The target is the bacteriophage T5 Orf172 DNA-binding domain-containing protein.

Target sequence: MLINKVLAALNLPDNFIIDDKLIRAYMSKYNEISGKEGKLKTSEFRFCYRMAALNLLKYKREHKIPITEGFVYVIGNPAWPGMYKIGMTIDVNERLTSYQTYSPNRDYKLYHFRFSSDKRRTEKELHNLLKDYRVSGEWFEVPVLDAFKLLVEKLDC

Starting nanobody, numbered sequentially along the chain: QVQLVESGGGSVQAGGSLRLSCAASGQTSSLRLMGWFRQAPGKEREGVAALETRFGVAYYADSVKGRFTVSLDNAKNTVYLQMNSLKPEDTALYYCAAKRRFRRGDTFGLNYNYWGQGTQVTVSA

A model of the two together, with the target as the first chain:
């Protein structure tokens, strides 16, 4: 339950696996700074787990380690109903912010995203599954958003 | 290459019902939009109903909403148009059409890839 709340706050799948060495490193550093020994409280474990997930993705980026992990996302704008851009990123909030830079009303919206262990492959599969709905580039016109969200969630499952 | 064959047309009195069928053959798995059009004497061909085939979303002309229902039988590759509460104004030659790609703006456009030969529907007062 608590681990699933952390995964949900990061929009990570229930089966998301973090490197055990990374989690142990954060637990050790947390105990060192706090002067505490023994097992972490539920809230402390949640913090370490969340930080491990975020830092794994950011650590690989900062050290130019090839990254297959990340998110696929669905972004759109209510001004163009039914039209959505499907892309990939390691940070969905950063990506949404970049879209808002060119919108006077800051009206782009992140409709959905999910974790992928191979974000490029997942994006390619999504684009292929929706090739008959493509408008141009990475933009697609989808007749029902909720059915589309379900399609995105079930890919790679 | 897709072929469309309509059937089920005929004559009926106002208030009656008919069900049209459109059997599709050939490379039908590539179809994403299937539609029904009609053309009355002296009028231009107009869209009546359309079905987006992957997600099952139906579209209707305002003049037939609530009276007509479009559906698909995937096992038979057949799209149906159930027409209830028929009016004399519904008298027309009805065509089945199919398209490989979905665009919302194309639902009642005439740029469909494949067309049937049509089936006559006549509604008496």

The effect of each change, like every structure described here, is inferred from computer prediction rather than measured.

The first trial, p.Gly105Arg in the binder's CDR3, is computed to be favorable. Neither the glycine nor the arginine makes steady contact with the target, so the contacts do not explain the gain. Replacing glycine could restrain the loop, but that is conjecture. Arg105 is carried into the working design.

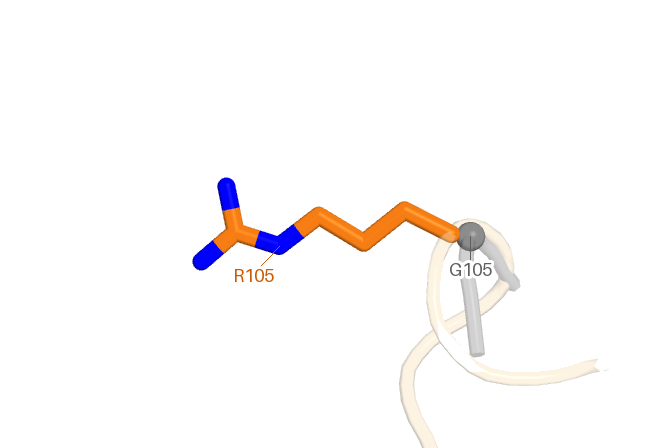
Close-up of p.Gly105Arg, with no target residue near enough to draw; in the close-ups, old side chains are gray, new ones orange and target residues blue. Each close-up shows one of several predicted models, with close polar atoms joined by dashes; the discussion ignores those that don't recur across predictions.

In CDR1, p.Arg32Tyr is computed to be strongly unfavorable. The binder's Arg32 lies against Asp132 and Tyr133 on a target helix and forms a salt bridge with the aspartate. With tyrosine, the nanobody can no longer be placed reliably. An aromatic ring offers surface but no positive charge, so the missing ion pair is a likely cause. Arg32 stays.

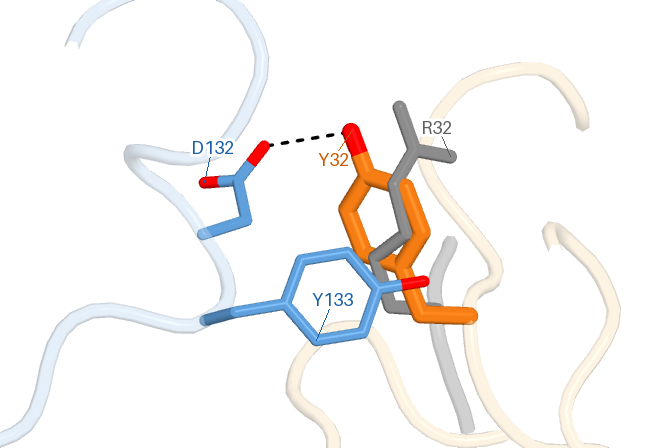
The p.Arg32Tyr change beside target Asp132 and Tyr133.

For p.Phe102Met in CDR3, the computed effect is also very unfavorable. The binder's Phe102 makes a backbone-to-backbone hydrogen bond with target Asp132 and rests against Tyr133 and Pro143. The methionine variant has no well-defined binding mode. Methionine is hydrophobic too, which suggests that the flat, rigid ring matters here, and the phenylalanine is kept.

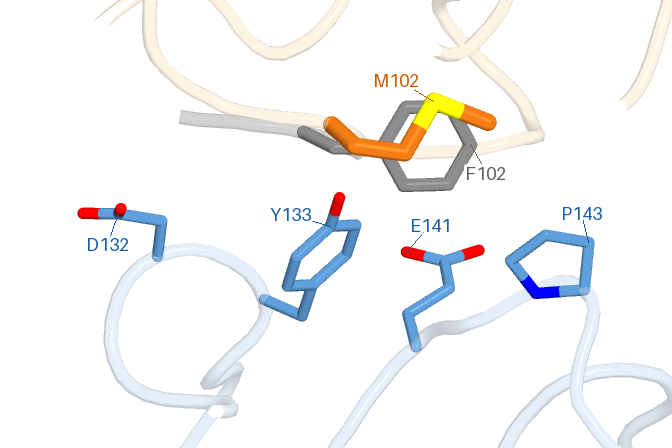
The p.Phe102Met change among target Asp132, Tyr133, Glu141 and Pro143.

The next trial, p.Arg54Phe/p.Arg104Lys, is computed to be favorable. In CDR2, Arg54 lies along target Tyr133 and hydrogen-bonds to the backbone of Leu129. Phenylalanine gives up that bond but nestles against both residues, and the binder's neighboring Phe55 gains contact with target Leu130. In CDR3, Lys104 keeps the backbone hydrogen bond that arginine made to target Glu141.

A ring plausibly suits this hydrophobic stretch of helix better than a charged group, though the changes arrive together and neither can claim the credit. Both join Arg105 in the working design.

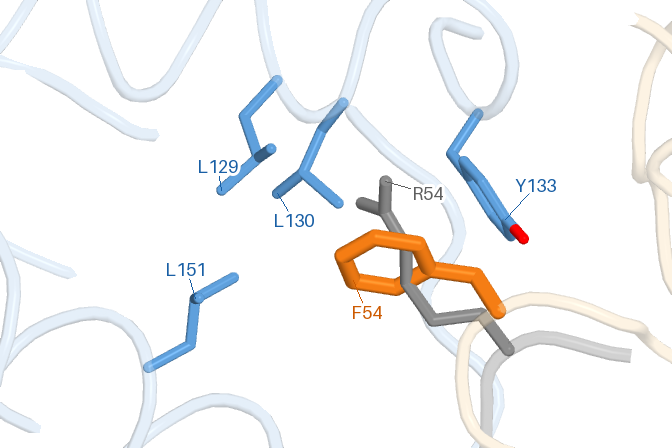
The p.Arg54Phe change with target Leu129, Leu130, Tyr133 and Leu151.

The pair p.Phe54Tyr/p.Arg103Pro is computed to be highly unfavorable, and the modelled complex becomes uncertain. In the working design, Arg103 of CDR3 lies over target Val135 and forms a salt bridge with Glu141, on a strand. Proline removes that charge and constrains the backbone, while Tyr54 adds a hydroxyl to the ring that meets target Leu129 and Tyr133. Either could be responsible, and neither is kept.

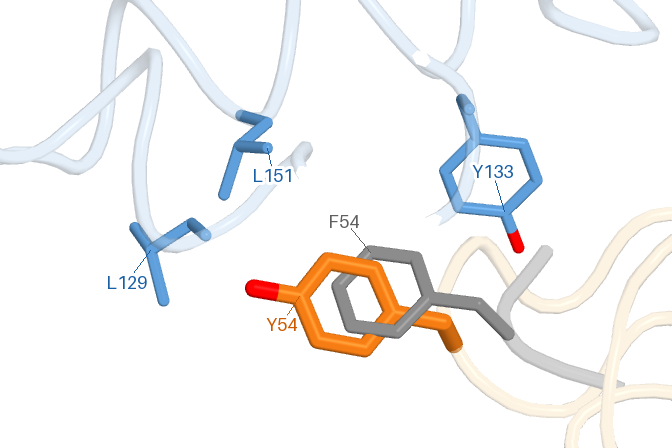
The p.Phe54Tyr change near target Leu129, Tyr133 and Leu151.

With p.Tyr59Val in CDR2, the computed result is unfavorable. The binder's Tyr59 only grazes target Pro143, and the shorter valine has no steady contact at all. So marginal a contact explains little, although the ring may help finish the edge of the interface or support its own loop. Tyr59 remains.

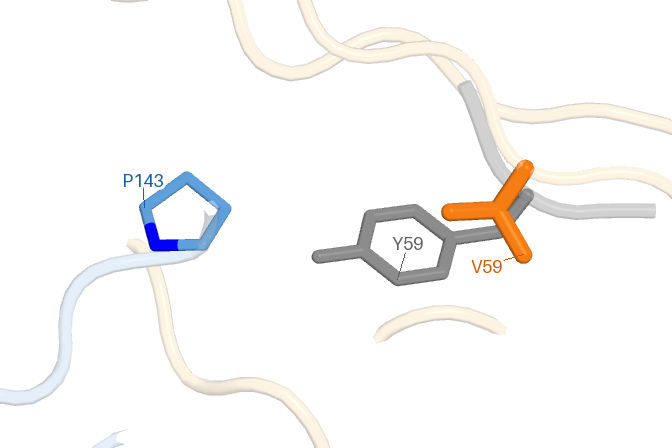
The p.Tyr59Val change near target Pro143.

Within CDR3, p.Arg103His/p.Lys104Arg is computed to be markedly unfavorable. His103 loses the salt bridge and merely brushes target Arg134, Val135 and Glu141. Arg104 touches Glu141 but lacks the backbone hydrogen bond seen with lysine. Since arginine made that bond in the starting design, suspicion falls mainly on the shorter, largely neutral histidine. The working design is unchanged.

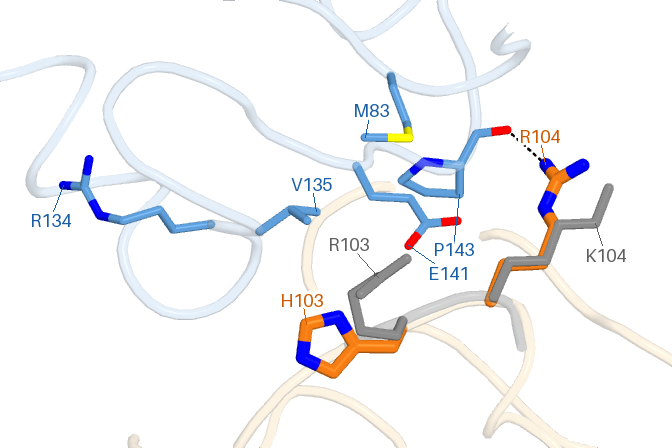
The p.Arg103His/p.Lys104Arg changes with target Arg134, Val135, Glu141 and Pro143.

Combining CDR2 and CDR3 changes, p.Phe55Ile/p.Arg103Asp is computed to be very unfavorable, leaving no dependable placement for the binder. Its Phe55 normally covers a broad, mostly hydrophobic target patch of Leu130, Tyr133, Val142, Pro143, Val144 and Ala147. Isoleucine probably fills this less well, and Asp103 would put a negative charge near target Glu141. The two effects cannot be separated, and both changes are dropped.

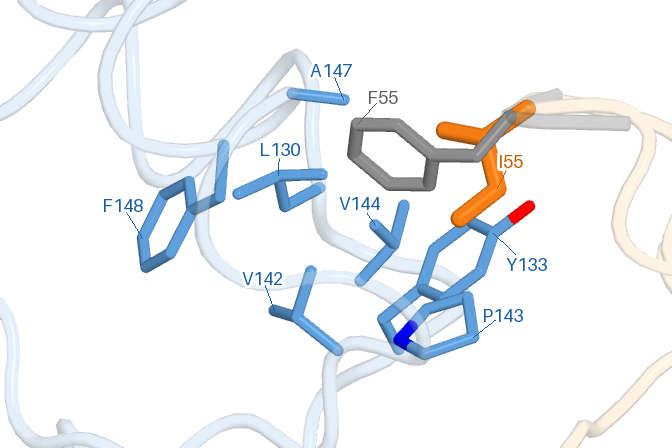
The p.Phe55Ile change, laid onto the earlier design's pose, with target Leu130, Tyr133, Pro143 and Ala147.

On its own, p.Arg103Tyr is computed to be strongly unfavorable. The salt bridge disappears, and tyrosine only skims target Val135 and Glu141. Elsewhere, the binder's Phe102 loses its contact with Glu141, while Phe55 picks up target Phe148 without making good the loss. This single change shows that Arg103 matters in the model, probably for its combination of reach and charge, and the arginine is retained.

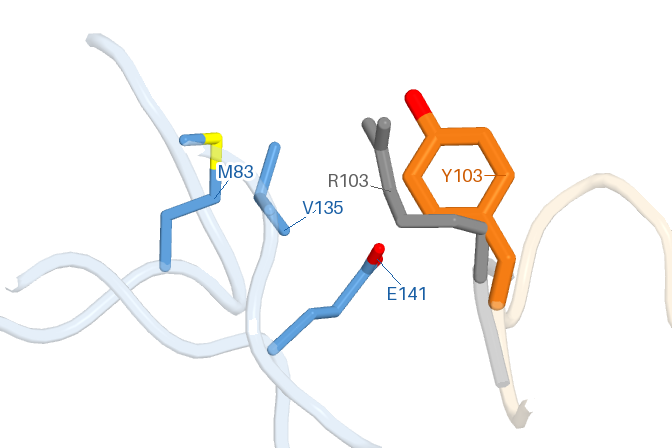
The p.Arg103Tyr change with target Met83, Val135 and Glu141.

Back in CDR1, p.Arg32Gly has a computed effect that is heavily unfavorable. Removing the side chain takes away both the salt bridge to target Asp132 and the surface that meets Tyr133, and no convincing complex emerges. Bulky tyrosine and tiny glycine both fare badly, which points to the charge they both lack. Arg32 stays.

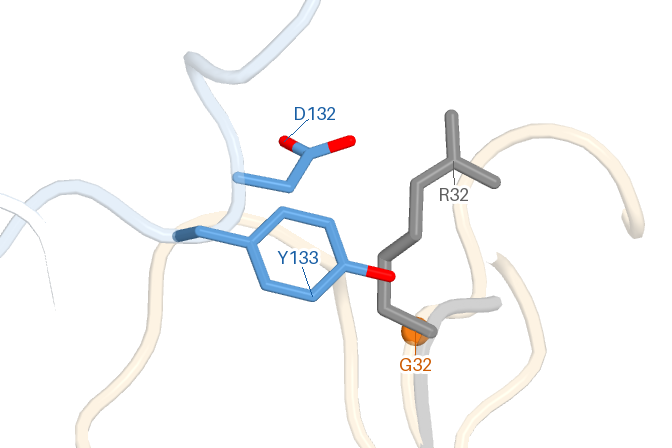
The p.Arg32Gly change, laid onto the earlier design's pose, beside target Asp132 and Tyr133.

The trial p.Phe55Tyr/p.Arg101His is computed to be very unfavorable, with the binder's position left unresolved. Tyr55 would bring a hydroxyl into the hydrophobic patch around target Leu130 and Ala147. In CDR3, histidine may be unable to reproduce the hydrogen bond from Arg101 to the backbone of target Arg134. Either explanation is possible, and neither change goes forward.

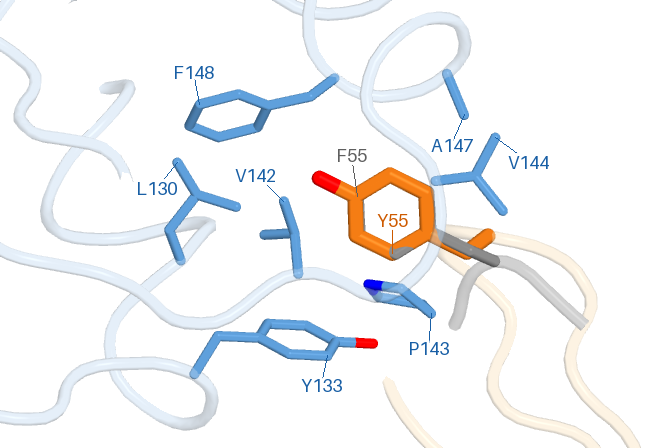
The p.Phe55Tyr change among target Leu130, Tyr133, Pro143, Ala147 and Phe148.

Next, p.Phe102Ile is computed to be sharply unfavorable. In the working design, the ring of Phe102 meets target Tyr133, Glu141 and Pro143, whereas the isoleucine variant cannot be positioned with any certainty. As with methionine, an aliphatic side chain seems a poor substitute for an aromatic face next to the target's tyrosine and proline rings. Phe102 is kept.

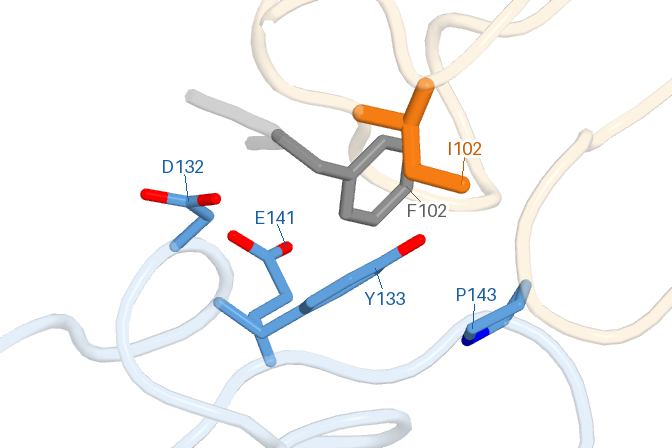
The p.Phe102Ile change with target Asp132, Tyr133, Glu141 and Pro143.

For p.Phe102Tyr/p.Arg103Gly, the computed outcome is strongly unfavorable. Tyr102 preserves the phenylalanine's contacts, including the backbone hydrogen bond to target Asp132, but Gly103 has no salt bridge and only faint contact with Glu141. The binder's Lys104 also loses its backbone bond to Glu141, and Phe54 loses touch with target Leu129. The glycine is the likelier culprit, although Tyr102 is not tested alone. Both are discarded.

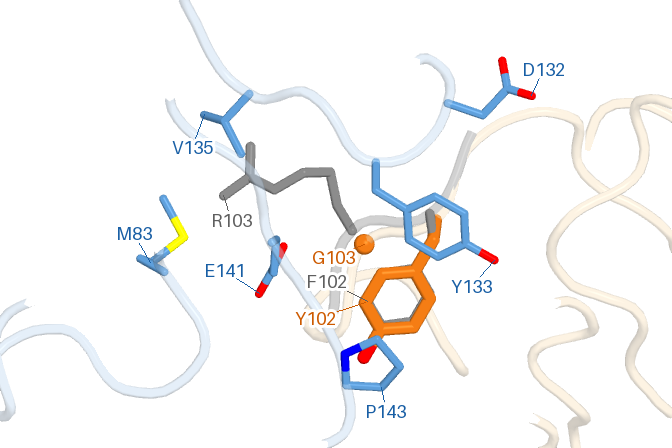
The p.Phe102Tyr/p.Arg103Gly changes with target Asp132, Tyr133, Val135, Glu141 and Pro143.

The combination p.Phe55Tyr/p.Arg103Gly is computed to be highly unfavorable and yields no trustworthy arrangement of the two proteins. Losing the link from Arg103 to target Glu141 could be enough by itself, so this says little about whether the hydrophobic patch tolerates a hydroxyl at binder position 55. The working design stands.

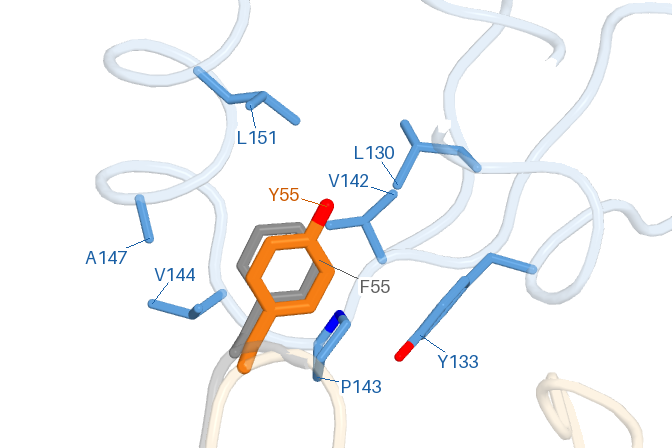
The p.Phe55Tyr change, laid onto the earlier design's pose, with target Leu130, Tyr133, Pro143, Ala147 and Leu151.

With p.Phe55Val/p.Arg101Asp, the computed effect is severely unfavorable, and the binding mode is again unclear. Valine would cover much less of the hydrophobic patch. Aspartate cannot donate arginine's side-chain hydrogen bonds, so the link to the backbone of target Arg134 is probably lost, and it brings negative charge near target Asp132. The blame cannot be divided, and neither change is adopted.

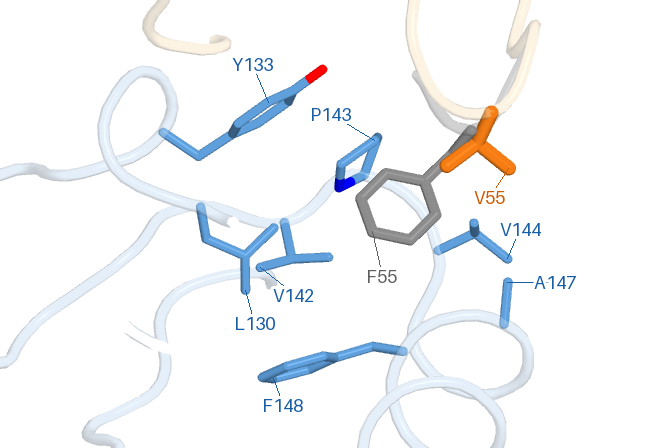
The p.Phe55Val change, laid onto the earlier design's pose, with target Leu130, Tyr133, Pro143, Val144 and Ala147.

In CDR2, p.Tyr59Ala is computed to be unfavorable. Like valine, alanine loses the glancing contact with target Pro143, and a new contact between the binder's Phe55 and target Phe148 does not compensate. Both smaller residues fall short, suggesting that the tyrosine contributes more than its contacts reveal. Tyr59 stays.

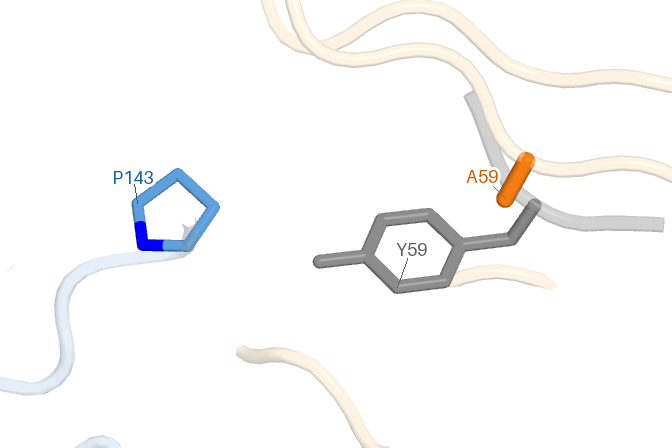
The p.Tyr59Ala change near target Pro143.

The best design overall carries p.Arg54Phe/p.Arg104Lys/p.Gly105Arg. It is computed to be far more favorable than the starting nanobody, though its interface is predicted with only moderate confidence.

Final sequence: QVQLVESGGGSVQAGGSLRLSCAASGQTSSLRLMGWFRQAPGKEREGVAALETFFGVAYYADSVKGRFTVSLDNAKNTVYLQMNSLKPEDTALYYCAAKRRFRKRDTFGLNYNYWGQGTQVTVSA

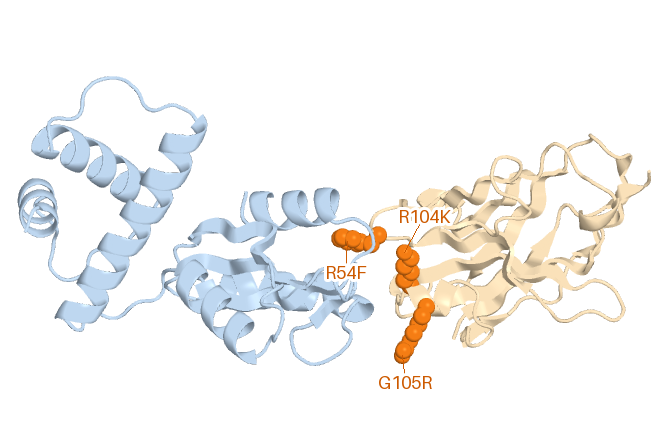
The whole final complex, with the target pale blue, the binder pale orange and the side chains that differ from the start as orange spheres.

Against this target, the predictions favor an aromatic center flanked by positive charges. The binder's Phe54, Phe55 and Phe102 gather around target Tyr133, with Phe54 reaching Leu129 and Phe55 covering the patch that includes Leu130, Pro143 and Ala147. The evidence for a ring is firmest at position 102, since positions 54 and 55 only ever change alongside another residue. On the flanks, the predictions favor long, basic side chains: Arg32 for target Asp132 and Arg103 for target Glu141.

Supporting hydrogen bonds run from binder Glu52 to target Tyr133, from Arg101 to the backbone of target Arg134, and from the backbone of position 104, as lysine or arginine, to target Glu141. The binder's Val57 adds contact with target Pro143 and Val144, although neither it nor Glu52 is varied. Tyr59 and Arg105 are preferred despite little or no direct contact. The predictions argue most clearly against losing either salt bridge, putting an aliphatic residue at position 102 or shrinking Tyr59.